# Editing a nanobody against pyruvate synthase subunit PorA

The target is the bacterial pyruvate synthase subunit PorA.

Target sequence: MIDCYKTKDADFVIVVMSSASGAVKDVVDEMRNKGHKVGCLRVRMFRPFPAEAIAAVLKGKKAIAVLDRCLSIGGTAPLVAEVRSALYAAGDLVPVNSCIYGLGGRDFFPQYAEGIFMDLINGKISHEEHYIGLLE

Starting nanobody, numbered sequentially along the chain: QVKLQESGGGLVQPGESLTLSCAVSVRNFDNYLMGWYRQAPGKQREMVASIMDGRPAYYLDSVKGRFTVSRDNTKNTVKLQMNSLKPEDTAIYYCNAQDDDDPDWEHYWGQGTQVTVSS

Modelled complex:
């Protein structure tokens, strides 16, 4: 099962599974008020993974970002792996950014979601994982 | 409040067809992600098909080519045409609705309609 927020007409979507979803929704509202076509997709259950439903929502989007929570560097990013597999199986070439948050138990703040959306809007697509909240 | 009412279930023979219908009591129906789910005894509820206005429909792999989901935004209805029914399609079928504009991510369910495919 998935939860959709302002995805129907969105050009850019953040995919999230858990605690960061509230901050993402608030930023969707703020950025929509500024005229950006952004949305949020929350995955409720990782197993079984709702690959077909996710692909239906994300098909034809200009770009998306997937948030994974990792407590340590070098951890896995399981949500982005499943999302990329779902898009590949559907034949979709939607650009996907991978974002990692929560290192050392750090919180996910709303300005991080805004920055992630702005990277998508500006065409800043990377195949490398982007660690959120590190001083770099 | 959002209310969903399914109809069209029944007992059929393998290879026959059924049409399920779901009537939805909302004002902005075209903004809803509509879904058909099924649950057989002892199994997890699984999504069979979903449809959002203006986007392609999606289907569970085991029903692709046999089932078709459609919506009528003037009548606030969603239909599931089920062709070439098999005994493994036997389940309670549920209609699901989720408003794409709802910040609370509420899902609304019908009471379900039984589909039984006997051998």
């Amino acid at each position: 099962m998935i939860d959709c927020y302002k995805t129907k007409d969105a050009d850019f979507v953040i995919v999230v599974m858990s605690s960061a979803s509230g901050a993402v929704k608030d930023v969707v509202d703020e950025m929509r008020n500024k005229g950006h076509k952004v949305g949020c997709l929350r995955v409720r259950m990782f197993r079984p993974f709702p690959a077909e439903a996710i692909a239906a929502v994300l098909k034809g989007k200009k770009a998306i970002a997937v948030l994974d929570r990792c407590l340590s560097i070098g951890g896995t990013a399981p949500l982005v792996a499943e999302v990329r597999s779902a898009l590949y199986a559907a034949g979709d070439l939607v650009p996907v950014n991978s974002c990692i948050y929560g290192l050392g138990g750090r919180d996910f703040f709303p300005q991080y979601a805004e920055g992630i959306f702005m990277d998508l809007i500006n065409g800043k697509i990377s195949h490398e994982e982007h660690y959120i909240g590190l001083l770099e | 409040q959002v209310k969903l009412q399914e109809s069209g279930g029944g007992l059929v023979q393998p290879g026959e067809s059924l049409t399920l219908s779901c009537a939805v009591s909302v004002r902005n129906f075209d903004n809803y992600l509509m879904g058909w789910y099924r649950q057989a005894p002892g199994k997890q509820r699984e999504m069979v098909a979903s449809i959002m206005d203006g986007r392609p429909a999606y289907y569970l792999d085991s029903v692709k080519g046999r089932f078709t989901v459609s919506r009528d935004n003037t009548k606030n209805t969603v239909k599931l045409q089920m062709n070439s029914l098999k005994p493994e399609d036997t389940a309670i079928y549920y209609c699901n609705a989720q408003d794409d504009d709802d910040p609370d991510w509420e899902h609304y369910w019908g009471q379900g309609t039984q589909v039984t495919v006997s051998s």

All structures and binding changes here are computed predictions, not measurements.

## P56V

The first edit puts valine in place of the CDR2 proline, which rests against target K59. The variant is predicted to underperform the reference, here the starting design, by a wide margin. No reliable pose emerges. Proline restricts the backbone, so it may hold the loop in a shape that valine cannot maintain.

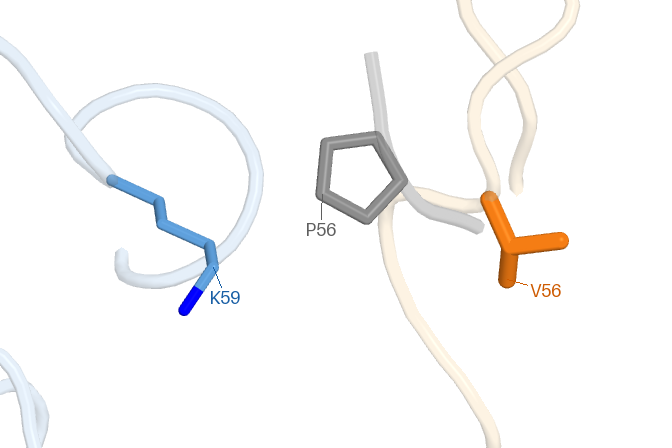
P56V near target K59, overlaid on the reference pose, with the old side chain gray, the new one orange and the target blue. Throughout, dashed lines are the polar contacts of just the one model drawn; some don't hold up in repeat predictions, and the text doesn't count them.

## H107P

In CDR3, H107 lies against target M1 and hydrogen-bonds to D3 and the backbone of I2. With proline here, predicted affinity sinks far below the reference. The binder's position becomes uncertain. Proline has no hydrogen-bonding groups on its side chain and no backbone NH, which probably makes it a poor partner for this target strand.

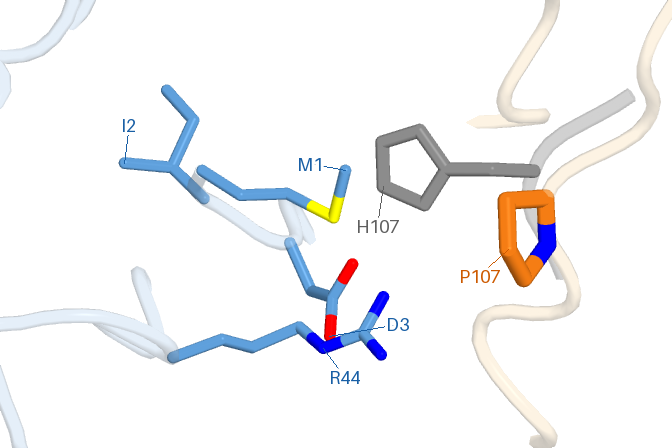
H107P with target M1, I2, D3 and R44.

## Y58S

The CDR2 tyrosine Y58 packs against target E52, A55 and A56, at a helix. Carrying Y58S, the binder forms a stronger modelled interaction, and this variant becomes the reference. Serine contacts target E52 and A53, while binder M52 gains contact with target C4. Removing the ring may let CDR2 settle differently, a benefit that could depend on the surrounding loop.

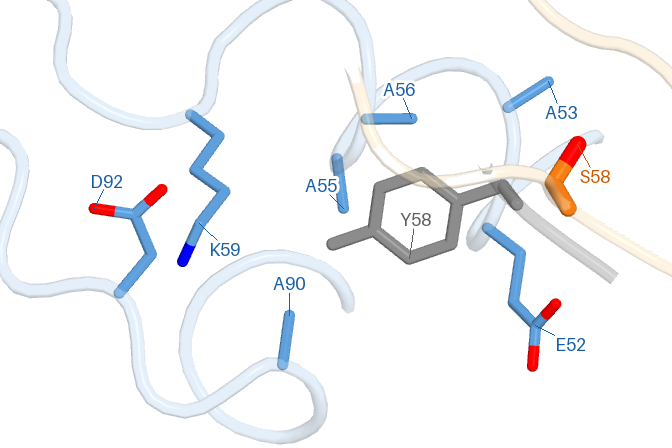
Y58S among target residues including E52, A53, A55 and A56.

## H107R

Arginine now replaces the histidine that meets target M1, I2 and D3. Relative to the reference, H107R makes a much poorer predicted binder. There is no trustworthy pose to inspect. Although arginine could in principle pair with target D3, this result and the proline one suggest that the site needs histidine's compact shape and hydrogen-bond geometry.

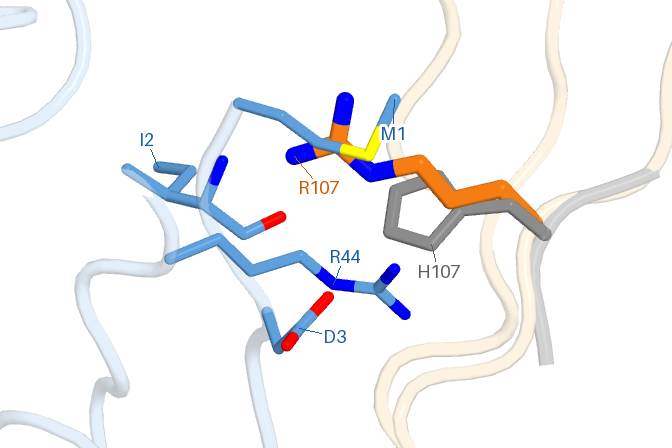
H107R overlaid on the reference pose, with target M1, I2, D3 and R44.

## M52H

Binder M52, in CDR2, packs against target C4 and K8. The histidine variant is expected to fall well short of the reference. The model cannot place it with confidence. A rigid, polar ring probably fits this spot less well than a flexible, nonpolar chain.

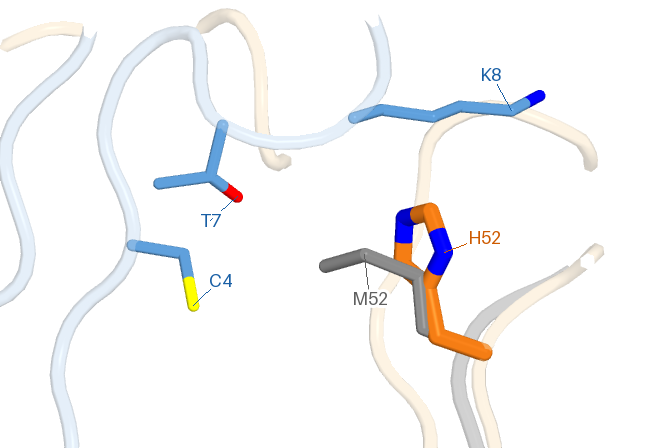
M52H overlaid on the reference pose, with target C4, T7 and K8.

## R55M

Binder R55 touches target A56 and hydrogen-bonds to the K59 backbone, with its positive charge close to that of target K61. With methionine, affinity probably stays level, and the reference is kept. The new side chain lies against target K8 and V57. Fresh packing and relief from repulsion may offset the lost hydrogen bond.

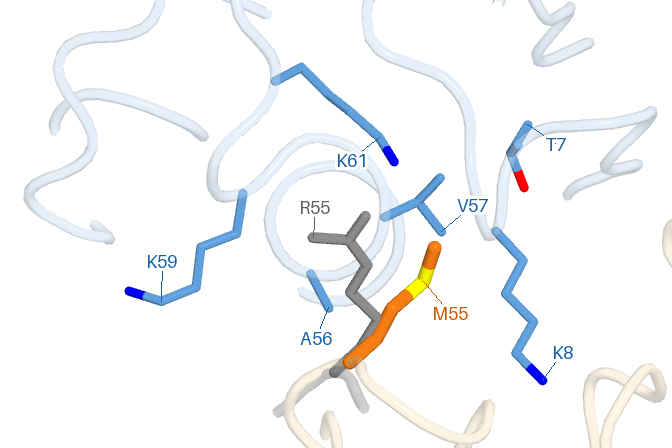
R55M among target residues including K8, A56, V57, K59 and K61.

## Y59G

Binder Y59, in CDR2, hydrogen-bonds through its backbone to target E52. Carrying Y59G, the binder is predicted to hold the target more strongly, so Y58S/Y59G becomes the reference.

Glycine makes no lasting contact, but its neighbours rearrange. Binder A57 now packs on target E52 and A53, and binder R55 meets target K59 and no longer sits close to K61. Target K8 loses its packing with binder M52 and its salt bridge with binder D53. The gain is probably indirect, with glycine's flexibility letting the loop lie better against the helix.

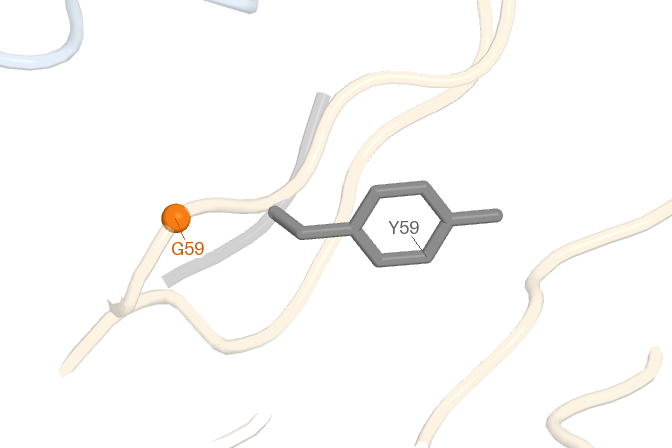
Y59G with the earlier binder overlaid on the new pose and no target residue near enough to draw.

## A57N

This edit enlarges the CDR2 alanine that sits against target E52 and A53. Relative to the reference, A57N makes a far weaker binder in the prediction. No dependable complex is found. A snug fit for a methyl group likely leaves too little room for a polar amide.

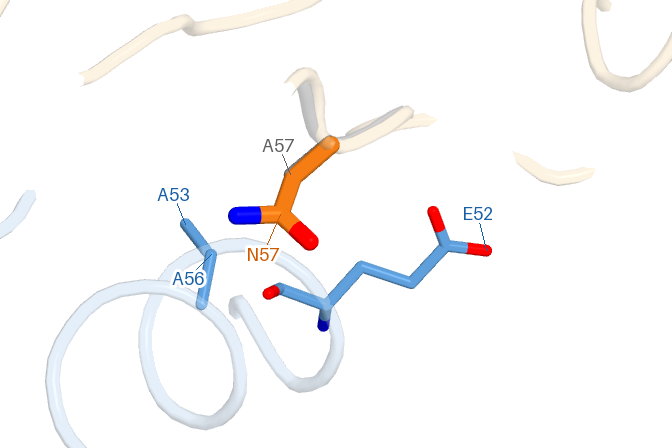
A57N overlaid on the reference pose, with target E52, A53 and A56.

## R55K

Binder R55 now packs on target A56 and K59 and hydrogen-bonds to both backbones. The lysine variant is predicted to perform like the reference, which stays. Lysine keeps only the packing on A56. Since methionine is also tolerated, arginine's hydrogen bonds appear to add little net benefit.

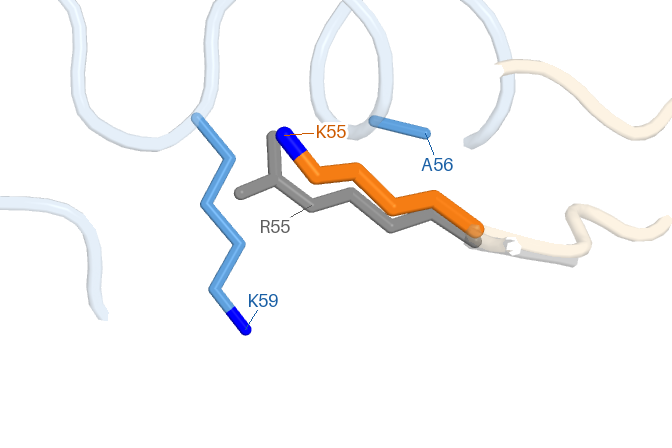
R55K with target A56 and K59.

## D100E

In CDR3, D100 hydrogen-bonds to the backbone of the target's K6, T7 and K8 loop and to the T7 side chain, and packs on K6 and T7. With glutamate, computed affinity drops far below the reference.

Most contacts survive, and packing on target C4 and K8 appears, but the packing on K6 and one hydrogen bond to its backbone are lost. The extra methylene may spoil the carboxylate's fit to the loop, though the contacts alone hardly explain so large a drop.

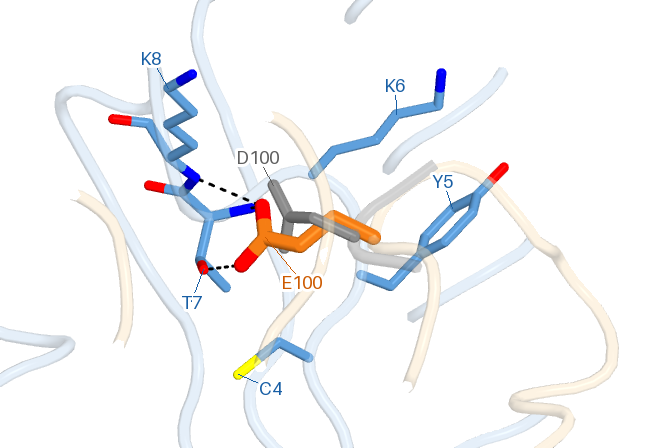
D100E beside the target stretch from C4 to K8.

## D104E

The same lengthening is applied to CDR3 residue D104, which only grazes target K25. Carrying D104E, the binder forms a predicted interaction that matches the reference, and the edit is not kept. Glutamate also just brushes K25, so length seems to matter little at such a loose contact.

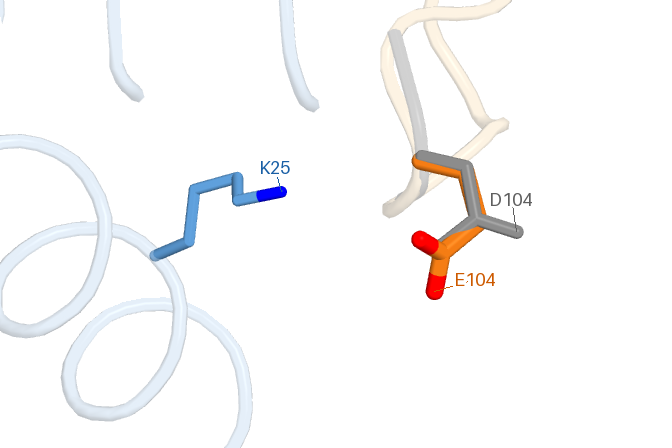
D104E with target K25.

## S58Y

Binder S58 now hydrogen-bonds through its backbone to target E52, and this edit restores the original tyrosine. The result is an equivalent predicted binder, so serine stays. The backbone bond persists, and framework M47 gains contact with target A53. Serine's earlier advantage seems to vanish once binder G59 is present, a reminder that an edit's value depends on its neighbours.

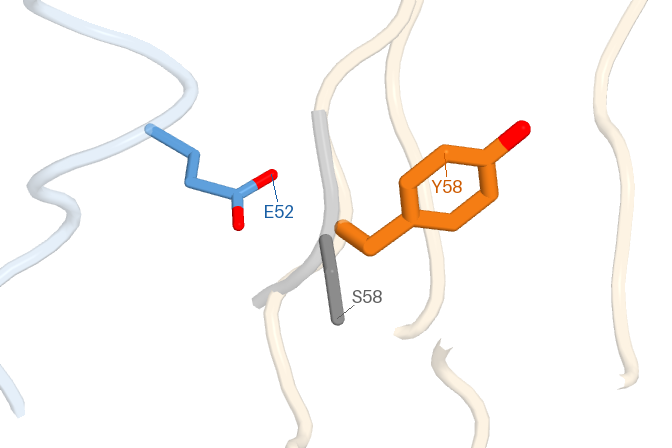
S58Y with target E52.

## L33G

In CDR1, L33 packs against target I2. The glycine variant is predicted to do far worse than the reference. Its pose is unresolved. Deleting the side chain probably removes a hydrophobic contact, and may also weaken support for the nanobody's adjacent loops.

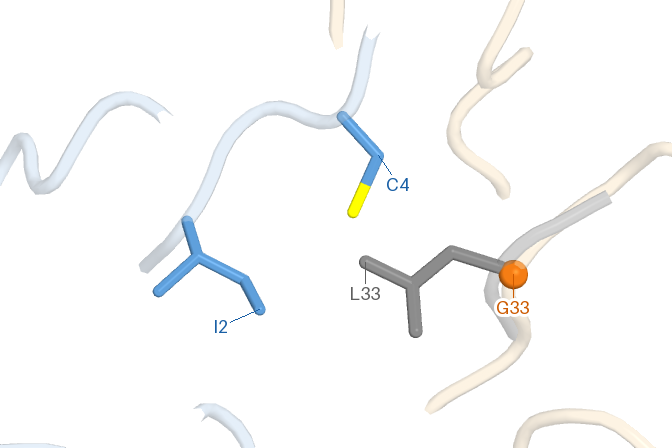
L33G overlaid on the reference pose, with target I2 and C4.

## S58N

Asparagine replaces the serine whose backbone bonds to target E52. Expected affinity stays about level, and the reference is unchanged. Asparagine keeps that bond and adds packing and a side-chain hydrogen bond to E52. Exposed polar groups already bond well to water, which may be why the extra contacts bring no clear gain.

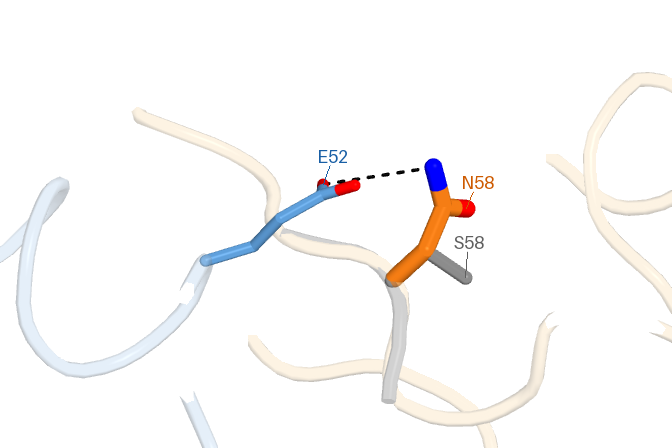
S58N with target E52.

## D104Q

Glutamine replaces the aspartate that skims target K25. Carrying D104Q, the binder forms a much weaker modelled interaction than the reference. No convincing pose results, and the original contact is too slight to explain the loss. Because the similarly sized glutamate is tolerated, the negative charge is the likely requirement, perhaps for attraction to K25 or for the shape of CDR3.

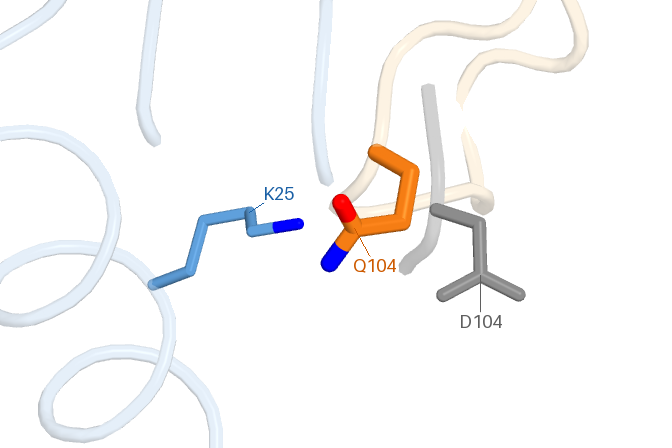
D104Q overlaid on the reference pose, with target K25.

## The final design

The best design is Y58S/Y59G, predicted to bind far better than the start and with a confidently modelled interface.

Final sequence: QVKLQESGGGLVQPGESLTLSCAVSVRNFDNYLMGWYRQAPGKQREMVASIMDGRPASGLDSVKGRFTVSRDNTKNTVKLQMNSLKPEDTAIYYCNAQDDDDPDWEHYWGQGTQVTVSS

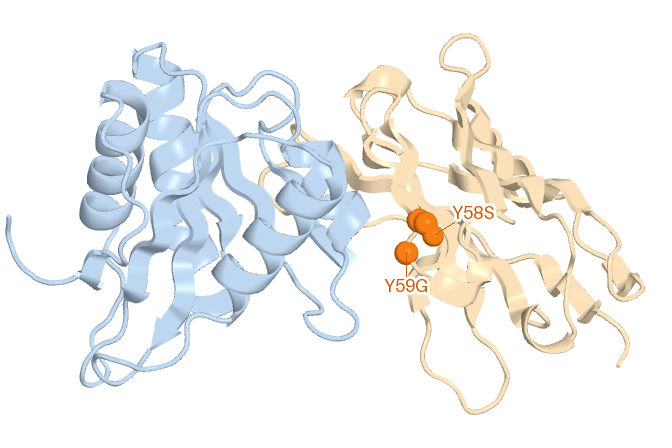
The final complex, with the target pale blue, the binder pale orange and the Y58S/Y59G positions as orange spheres.

## What the target wants

The predictions favor a CDR3 that closely matches the target's N-terminal strand and the loop after it. That means histidine at binder position 107 for target M1 to D3, aspartate at 100 for target K6 to K8, and either acidic residue at 104. Binder W105 packs on target D3, Y5, S21, K25, C40 and R42, binder Q98 bonds to the C4 backbone, and binder D101 pairs with K6, though none of these three is tested by an edit.

Nonpolar side chains are favored at binder L33, against target I2, and at binder M52, which ends up against target V57. Along the helix bearing target E52 and A53, the predictions favor a small alanine at binder 57 and glycine at 59, while proline at 56 is supported in the starting loop. Binder position 55 accepts arginine, lysine or methionine, and with G59 present, 58 accepts serine, tyrosine or asparagine.

The changes to avoid are lengthening binder D100, neutralizing D104, enlarging A57, stripping L33, and putting histidine at 52, valine at 56, or proline or arginine at 107. The predicted gains come from removing CDR2 side chains, apparently reseating that loop while CDR3 keeps its hold.